One lysine stands out on the target, a bacterial ABM domain-containing protein: it sits on a helix and carries a positive charge at the end of a long, greasy stem.

Target sequence: MIQISGTIKLGRTIDAATRKAIVEMVRASRAEDGCLDYTFASDIADPDTLILFERWRDRAALDAHGQSEHMAEFQKVMAANPPQSRDLRIYETDDGQPLG

Starting minibinder: SEELKADLAYFEANKDEIKEAYKKKLKELKERKKSSGEAKAYSKIIKNLEKNYNRAMELLKKIEKGGIESLSDDEKKDAARLAGKLQALINPV

Co-folded model of the target and the binder:
């Protein structure tokens, strides 16, 4: 299984166009074959920082996601107002165990 | 229409970056195909990426000969779609 997780520091308040693009990206990504999880969330302690969490069945599913139409639409919107920085990491891992 | 114009301007302005980004991604995917048990899945991804690359190069040649206004409405929409594909090649999430 492939996990992607980390932060995207916007450096600004999320505008309506960015919010809409995020919702569309999340919904379309969750519908992909091999997507186990796909979530953008706001950091409650720093609401201009986005937290990204993804889980994919295998690397081929992740690579297909990178070629999707919704990825292209999302990145076009983000390129108009680029984030200040991003720290995203990729992990090859198992499903994990319940904590408690 | 304004979004379409911006996408077309980006597509034309970044022709060399389009070529290099597609070549780099194709190389990466072909290497993963060799090392993966998912060769059929990678063949599909690579085929679709090659199709988009060939279409982008075709449209860039038309623009070089006759400018953006030489493209049909459908060709303009394709170029705009392919501009977004370039952004996705650079910054996957």
């Amino acid at each position: 299984m492939i996990q992607i997780s980390g932060t995207i520091k916007l450096g600004r308040t999320i505008d309506a166009a960015t919010r809409k693009a995020i919702v569309e990206m999340v919904r379309a990504s969750r519908a992909e074959d091999g997507c186990l999880d796909y979530t953008f969330a706001s950091d409650i302690a720093d609401p201009d920082t986005l937290i990204l969490f993804e889980r994919w069945r295998d690397r081929a599913a992740l690579d297909a996601h990178g070629q999707s139409e919704h990825m292209a639409e999302f990145q076009k919107v983000m390129a108009a107002n680029p984030p200040q920085s991003r720290d995203l990491r990729i992990y090859e891992t198992d499903d994990g165990q319940p904590l408690g | 229409s304004e979004e379409l114009k911006a996408d077309l301007a980006y597509f034309e302005a970044n022709k060399d970056e389009i070529k290099e980004a597609y070549k780099k991604k194709l190389k990466e995917l072909k290497e993963r195909k060799k090392s993966s048990g998912e060769a059929k899945a990678y063949s599909k991804i690579i085929k679709n990426l090659e199709k988009n690359y060939n279409r982008a190069m075709e449209l860039l040649k038309k623009i070089e000969k006759g400018g953006i206004e030489s493209l049909s409405d459908d060709e303009k929409k394709d170029a705009a779609r392919l501009a977004g594909k370039l952004q996705a090649l650079i910054n996957p999430v």

That lysine, K76, pairs with E3 and D7 on the first of the binder's three helices. The second helix lies near the target's D63, the third runs alongside its E69 and Q75, and a short tail reaches its strands. All structures and changes in binding described here are computed, and none has been confirmed by measurement.

## Mutant 1

Together, Y42L, A88S and P92Y bring a large loss of predicted affinity. Originally, the binder's Y42 hydrogen-bonds to target D63, A88 rests on target M71, and P92 makes a backbone hydrogen bond with target R86. The mutant cannot be placed reliably, and no single replacement can be blamed.

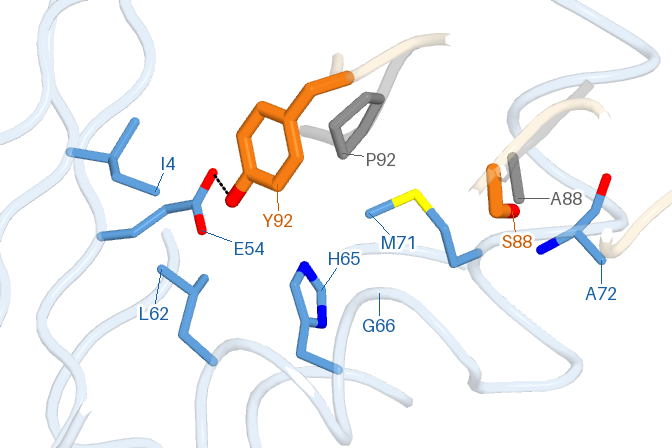
P92Y and A88S near target E54, H65 and M71, with old side chains gray, new ones orange and target residues blue. Here and below, any dashes link polar atoms that lie close in one sampled model; the text follows the consensus of the predictions, so the two can differ.

## Mutant 2

With P92R, the binder's predicted grip is tighter than before. The tail keeps its backbone bond to target R86 and adds a salt bridge to target E54, which plausibly outweighs the backbone bonds its neighbours lose. This becomes the best design so far.

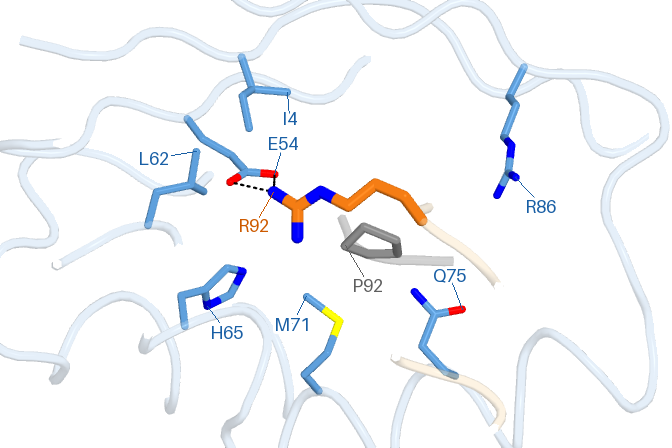
P92R among target E54, H65 and R86.

## Mutant 3

The binder with Q87F is predicted to underperform the best design so far. The ring, on the third helix, keeps glutamine's contacts with target Q75 and A79 and adds K76. However, binder K85 and V93 lose their packing against target A72 and F74 respectively, which may cancel the benefit.

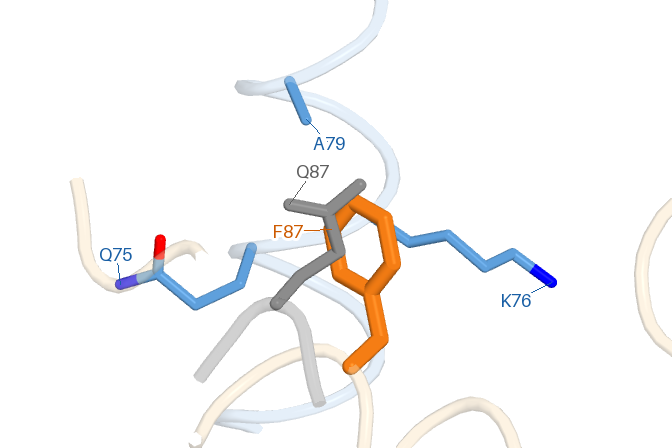
Q87F beside target Q75, K76 and A79.

## Mutant 4

Combining A80E, Q87F and R92P gives a predicted affinity gain, and all three carry forward. Restoring proline gives up the bridge to target E54, but binder N91 regains its backbone bond to target Q75, and V93 settles back against target L52. Position 80 only grazes target K76 either way. The value of F87 seems to depend on the accompanying replacements.

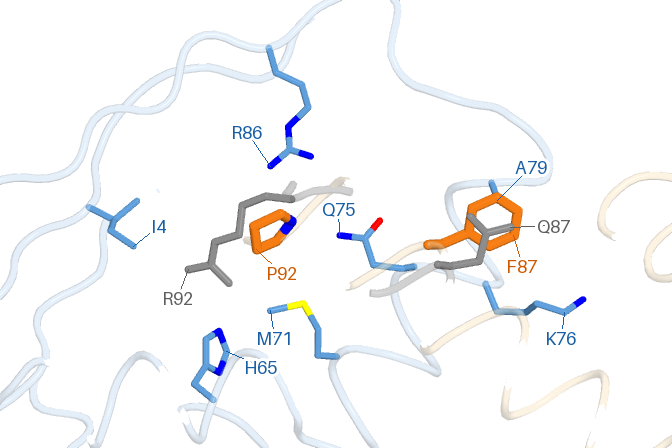
R92P and Q87F with target Q75, A79 and R86.

## Mutant 5

With L29R, R32S and E80F, the modelled grip is looser. The salt bridge to target D63 moves along the first helix from position 32 to 29, still near the like charge of target R59. F80 gains a backbone bond to target K76, but binder Y42 loses its hold on D63, a possible cause of the decline.

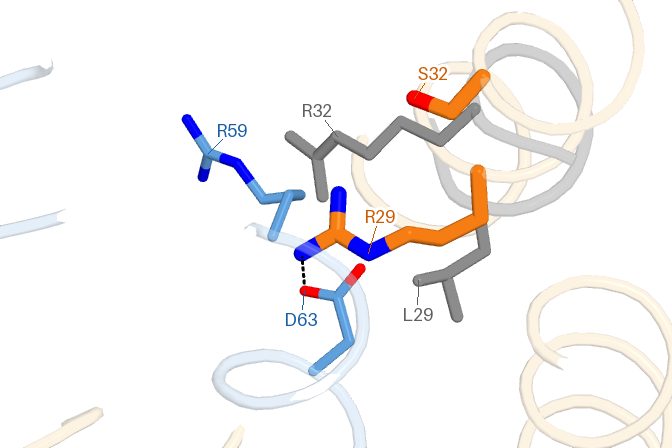
L29R and R32S facing target R59 and D63.

## Mutant 6

The binder with E3P, Y42M and L49K is predicted to fall far short of the best design so far. The old residues supply a salt bridge to target K76, hydrogen bonds to A60 and D63, and packing on Q67. No dependable binding arrangement emerges, as in the earlier mutant lacking Y42, though neither isolates that tyrosine.

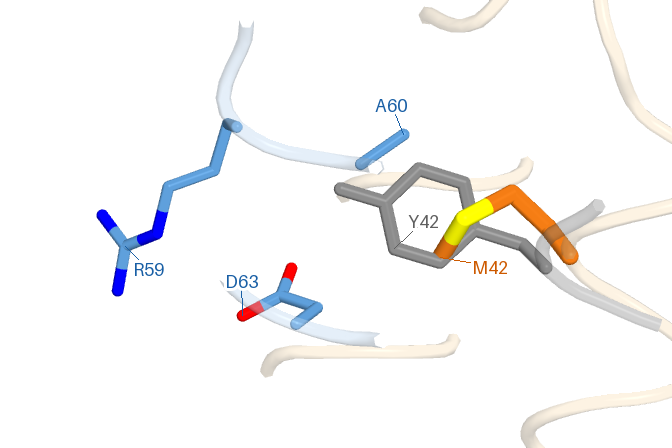
Y42M laid onto the earlier design's pose, near target R59, A60 and D63.

## Mutant 7

V93L leaves predicted affinity about level, so valine stays. At the binder's tip, valine touches target L52, M71 and F74, whereas leucine touches F74, Q75 and R86. The longer side chain apparently trades one set of contacts for a comparable one.

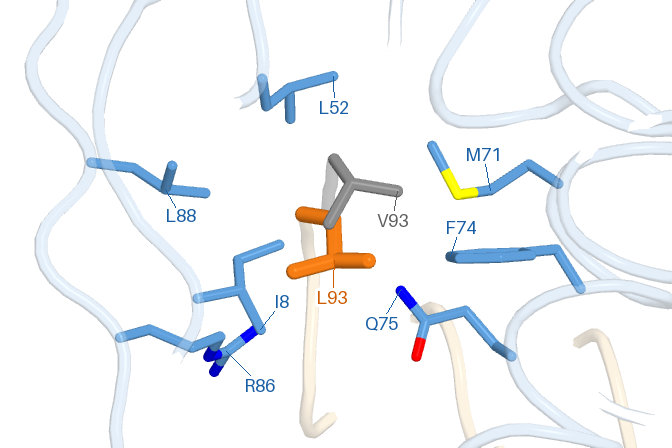
V93L among target L52, M71, F74 and R86.

## Mutant 8

With L29R, I45Y and F87V, the expected grip is far looser. Binder L29 and I45 had rested against target D63, and F87 against Q75 and A79. Tyrosine might crowd the space that isoleucine fills, but the modelled complex is too uncertain to tell.

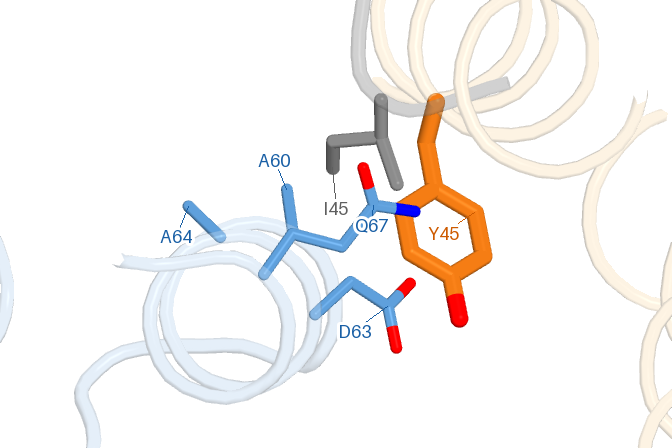
I45Y near target D63, A64 and Q67.

## Mutant 9

The binder with A88G is predicted to bind far more weakly than the best design so far. Removing one methyl group nearly erases the contact with target Q75, and binder D7 loses its bridge to target K76. Glycine may also loosen the third helix.

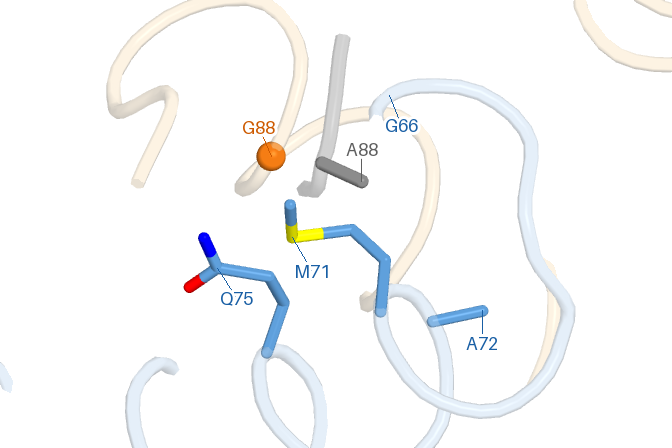
A88G beside target M71, A72 and Q75.

## Mutant 10

S35N, S43D and G84A together cause a large predicted affinity loss. Positions 35 and 43 make no lasting contact before or after. At 84, glycine skims the target's helix, while alanine presses on its A72 and K76. There may be too little room for a methyl group, although the contacts do not establish this.

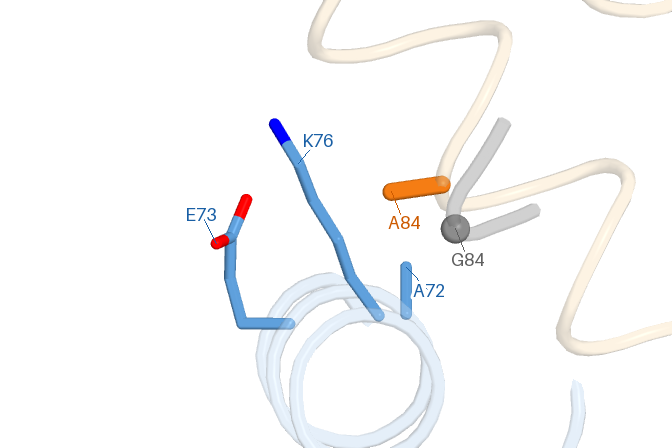
G84A opposite target A72, E73 and K76.

## Mutant 11

With D7L and N52D, the predicted grip is far tighter, and both replacements are kept. Leucine exchanges the salt bridge with target K76 for packing, presumably along the lysine's stem, and binder Y10 gains contact with target A79 and P82. Position 52, previously out of contact, now puts a like charge near target E69, so the nonpolar patch is the likelier explanation.

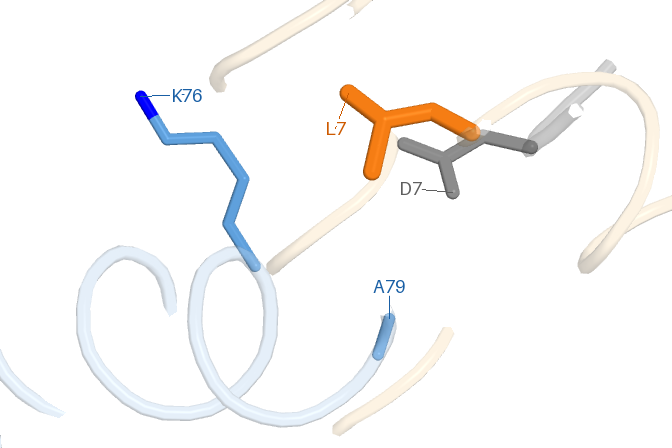
D7L beside target K76 and A79.

## Mutant 12

The binder with A6V, K40E and A83L is predicted to outbind the best design so far, and takes its place. Valine reaches target A80, which alanine did not, extending the nonpolar patch. Positions 40 and 83 stay off the target, while binder D52 no longer sits close to target E69. Either change in contacts could contribute.

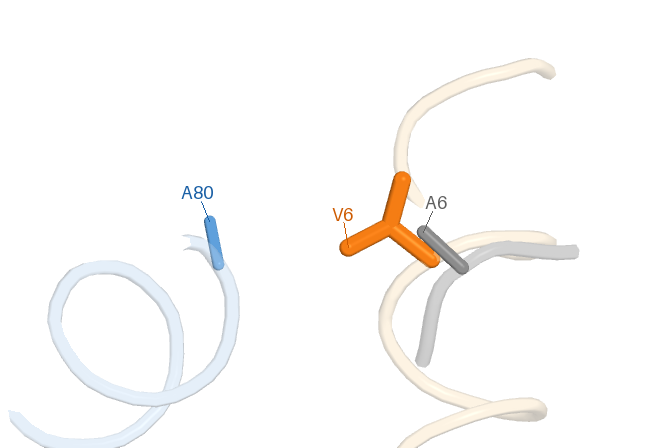
A6V next to target A80.

## Mutant 13

G84W produces a large drop in predicted affinity. Where glycine made only glancing contact, tryptophan covers target A72, Q75, K76 and A79, but binder V6, L7 and Y10 all lose packing. The bulky ring probably wedges the first helix away from the target.

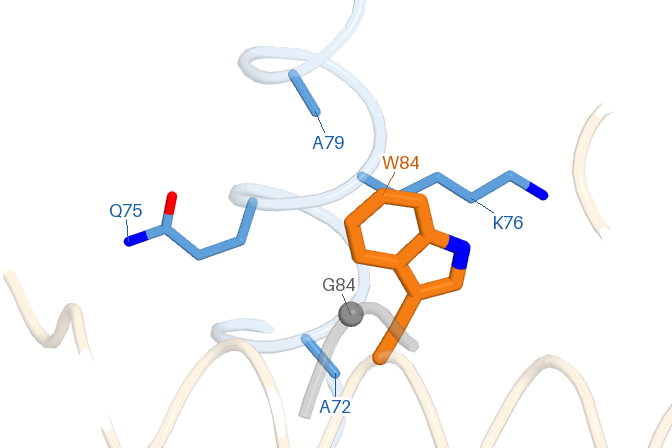
G84W against target A72, Q75, K76 and A79.

## Mutant 14

With F11Y, K30I and E40K, the computed grip is about as tight as before, and the replacements are not kept. None of these positions, on the first two helices, steadily touches the target in either form, which fits the neutral result.

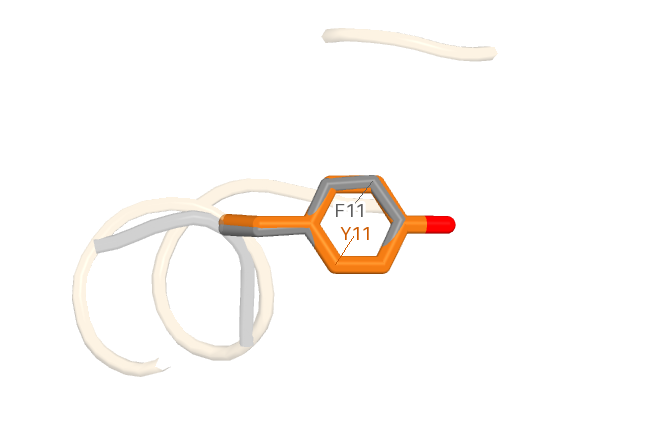
F11Y, with no target residue near enough to draw.

## Mutant 15

The binder with L7D, G84F and F87Q is predicted to trail the best design so far by a wide margin. F84 gains packing on target Q75, K76 and A79, but D7 loses touch with K76 and Q87 merely brushes Q75. Binder V6 and Y10 also let go of the target.

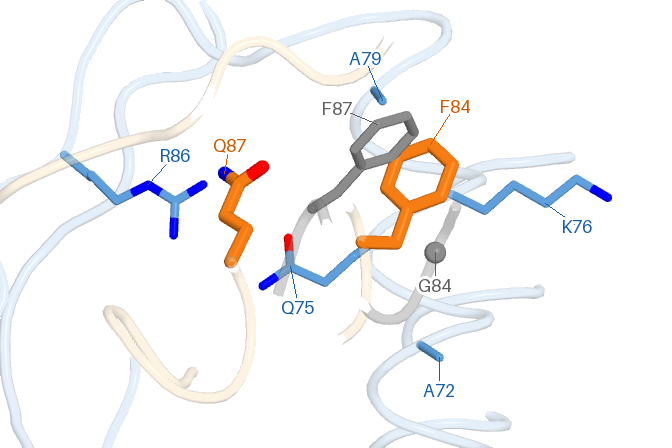
G84F and F87Q near target Q75, K76 and A79.

## Mutant 16

L7D and F87Q, this time with G84 intact, also give a large predicted affinity loss. The same packing by binder positions 6, 7, 10 and 87 disappears, so a ring at 84 is not needed to explain the previous result. L7 and F87 may support this patch together, though their shares are not separated.

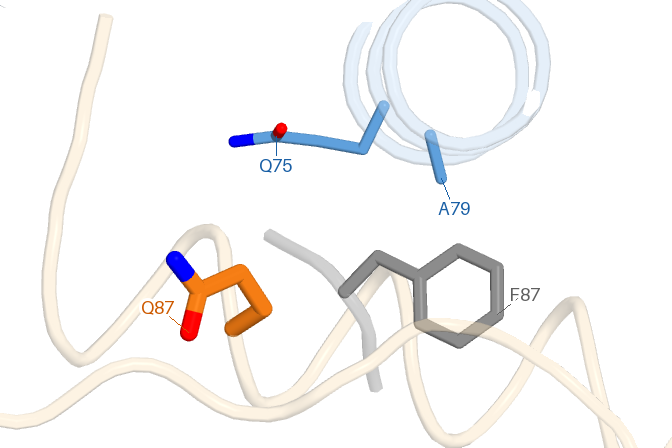
F87Q beside target Q75 and A79.

## Mutant 17

With K85N and I90E, the modelled grip is much looser. Binder K85 bridges to target E69, hydrogen-bonds to the backbone of Q67 and leans on A72, whereas the shorter, neutral asparagine scarcely reaches A72. Binder V6 and Y10 lose their packing too. Position 90 has no steady contact either way, but a charge there could disturb the binder's fold.

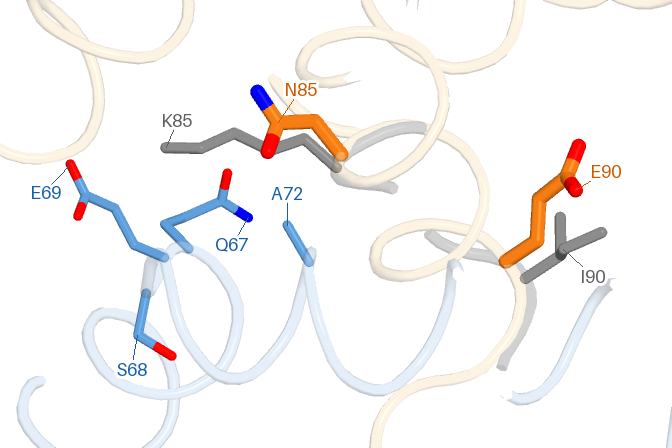
K85N and I90E with target Q67, E69 and A72.

## What the predictions favor

The best design overall is mutant 12, predicted to bind far more tightly than the starting design. It carries A6V, D7L, K40E, N52D, A80E, A83L and Q87F.

Final sequence: SEELKVLLAYFEANKDEIKEAYKKKLKELKERKKSSGEAEAYSKIIKNLEKDYNRAMELLKKIEKGGIESLSDDEKKDAERLLGKLFALINPV

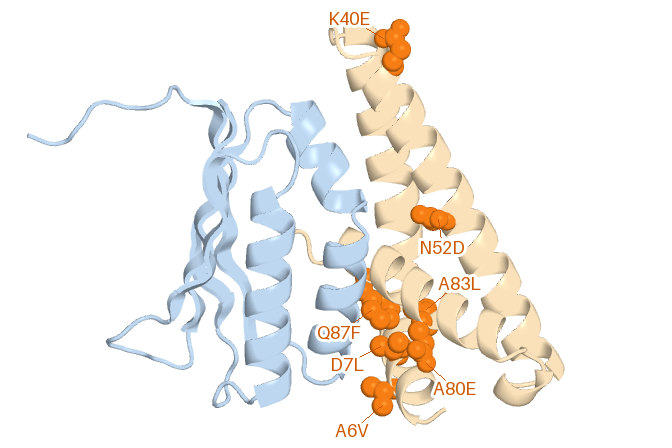
The final complex, with the target pale blue, the binder pale orange and side chains that differ from the start as orange spheres.

The predictions favor nonpolar side chains over the target's K76, A79, A80 and P82, supplied here by V6, L7, Y10 and F87, while binder E3 still pairs with the lysine's charge. F87 needs the right context, since introducing it alone lowers predicted affinity.

Elsewhere, the favored design matches the target's acids with polar partners: binder R32 and Y42 for D63, and R81 and K85 for E69. Its tail combines backbone hydrogen bonds with a nonpolar tip, where valine and leucine do about equally well. Where the third helix approaches the target, the models prefer glycine at 84 and alanine at 88.

The predictions argue against adding bulk at 84 or trimming 88 to glycine and, less directly, against replacing Y42 or K85 or returning 7 and 87 together to polar residues. A new contact is worth little on this target if it displaces the packing around it.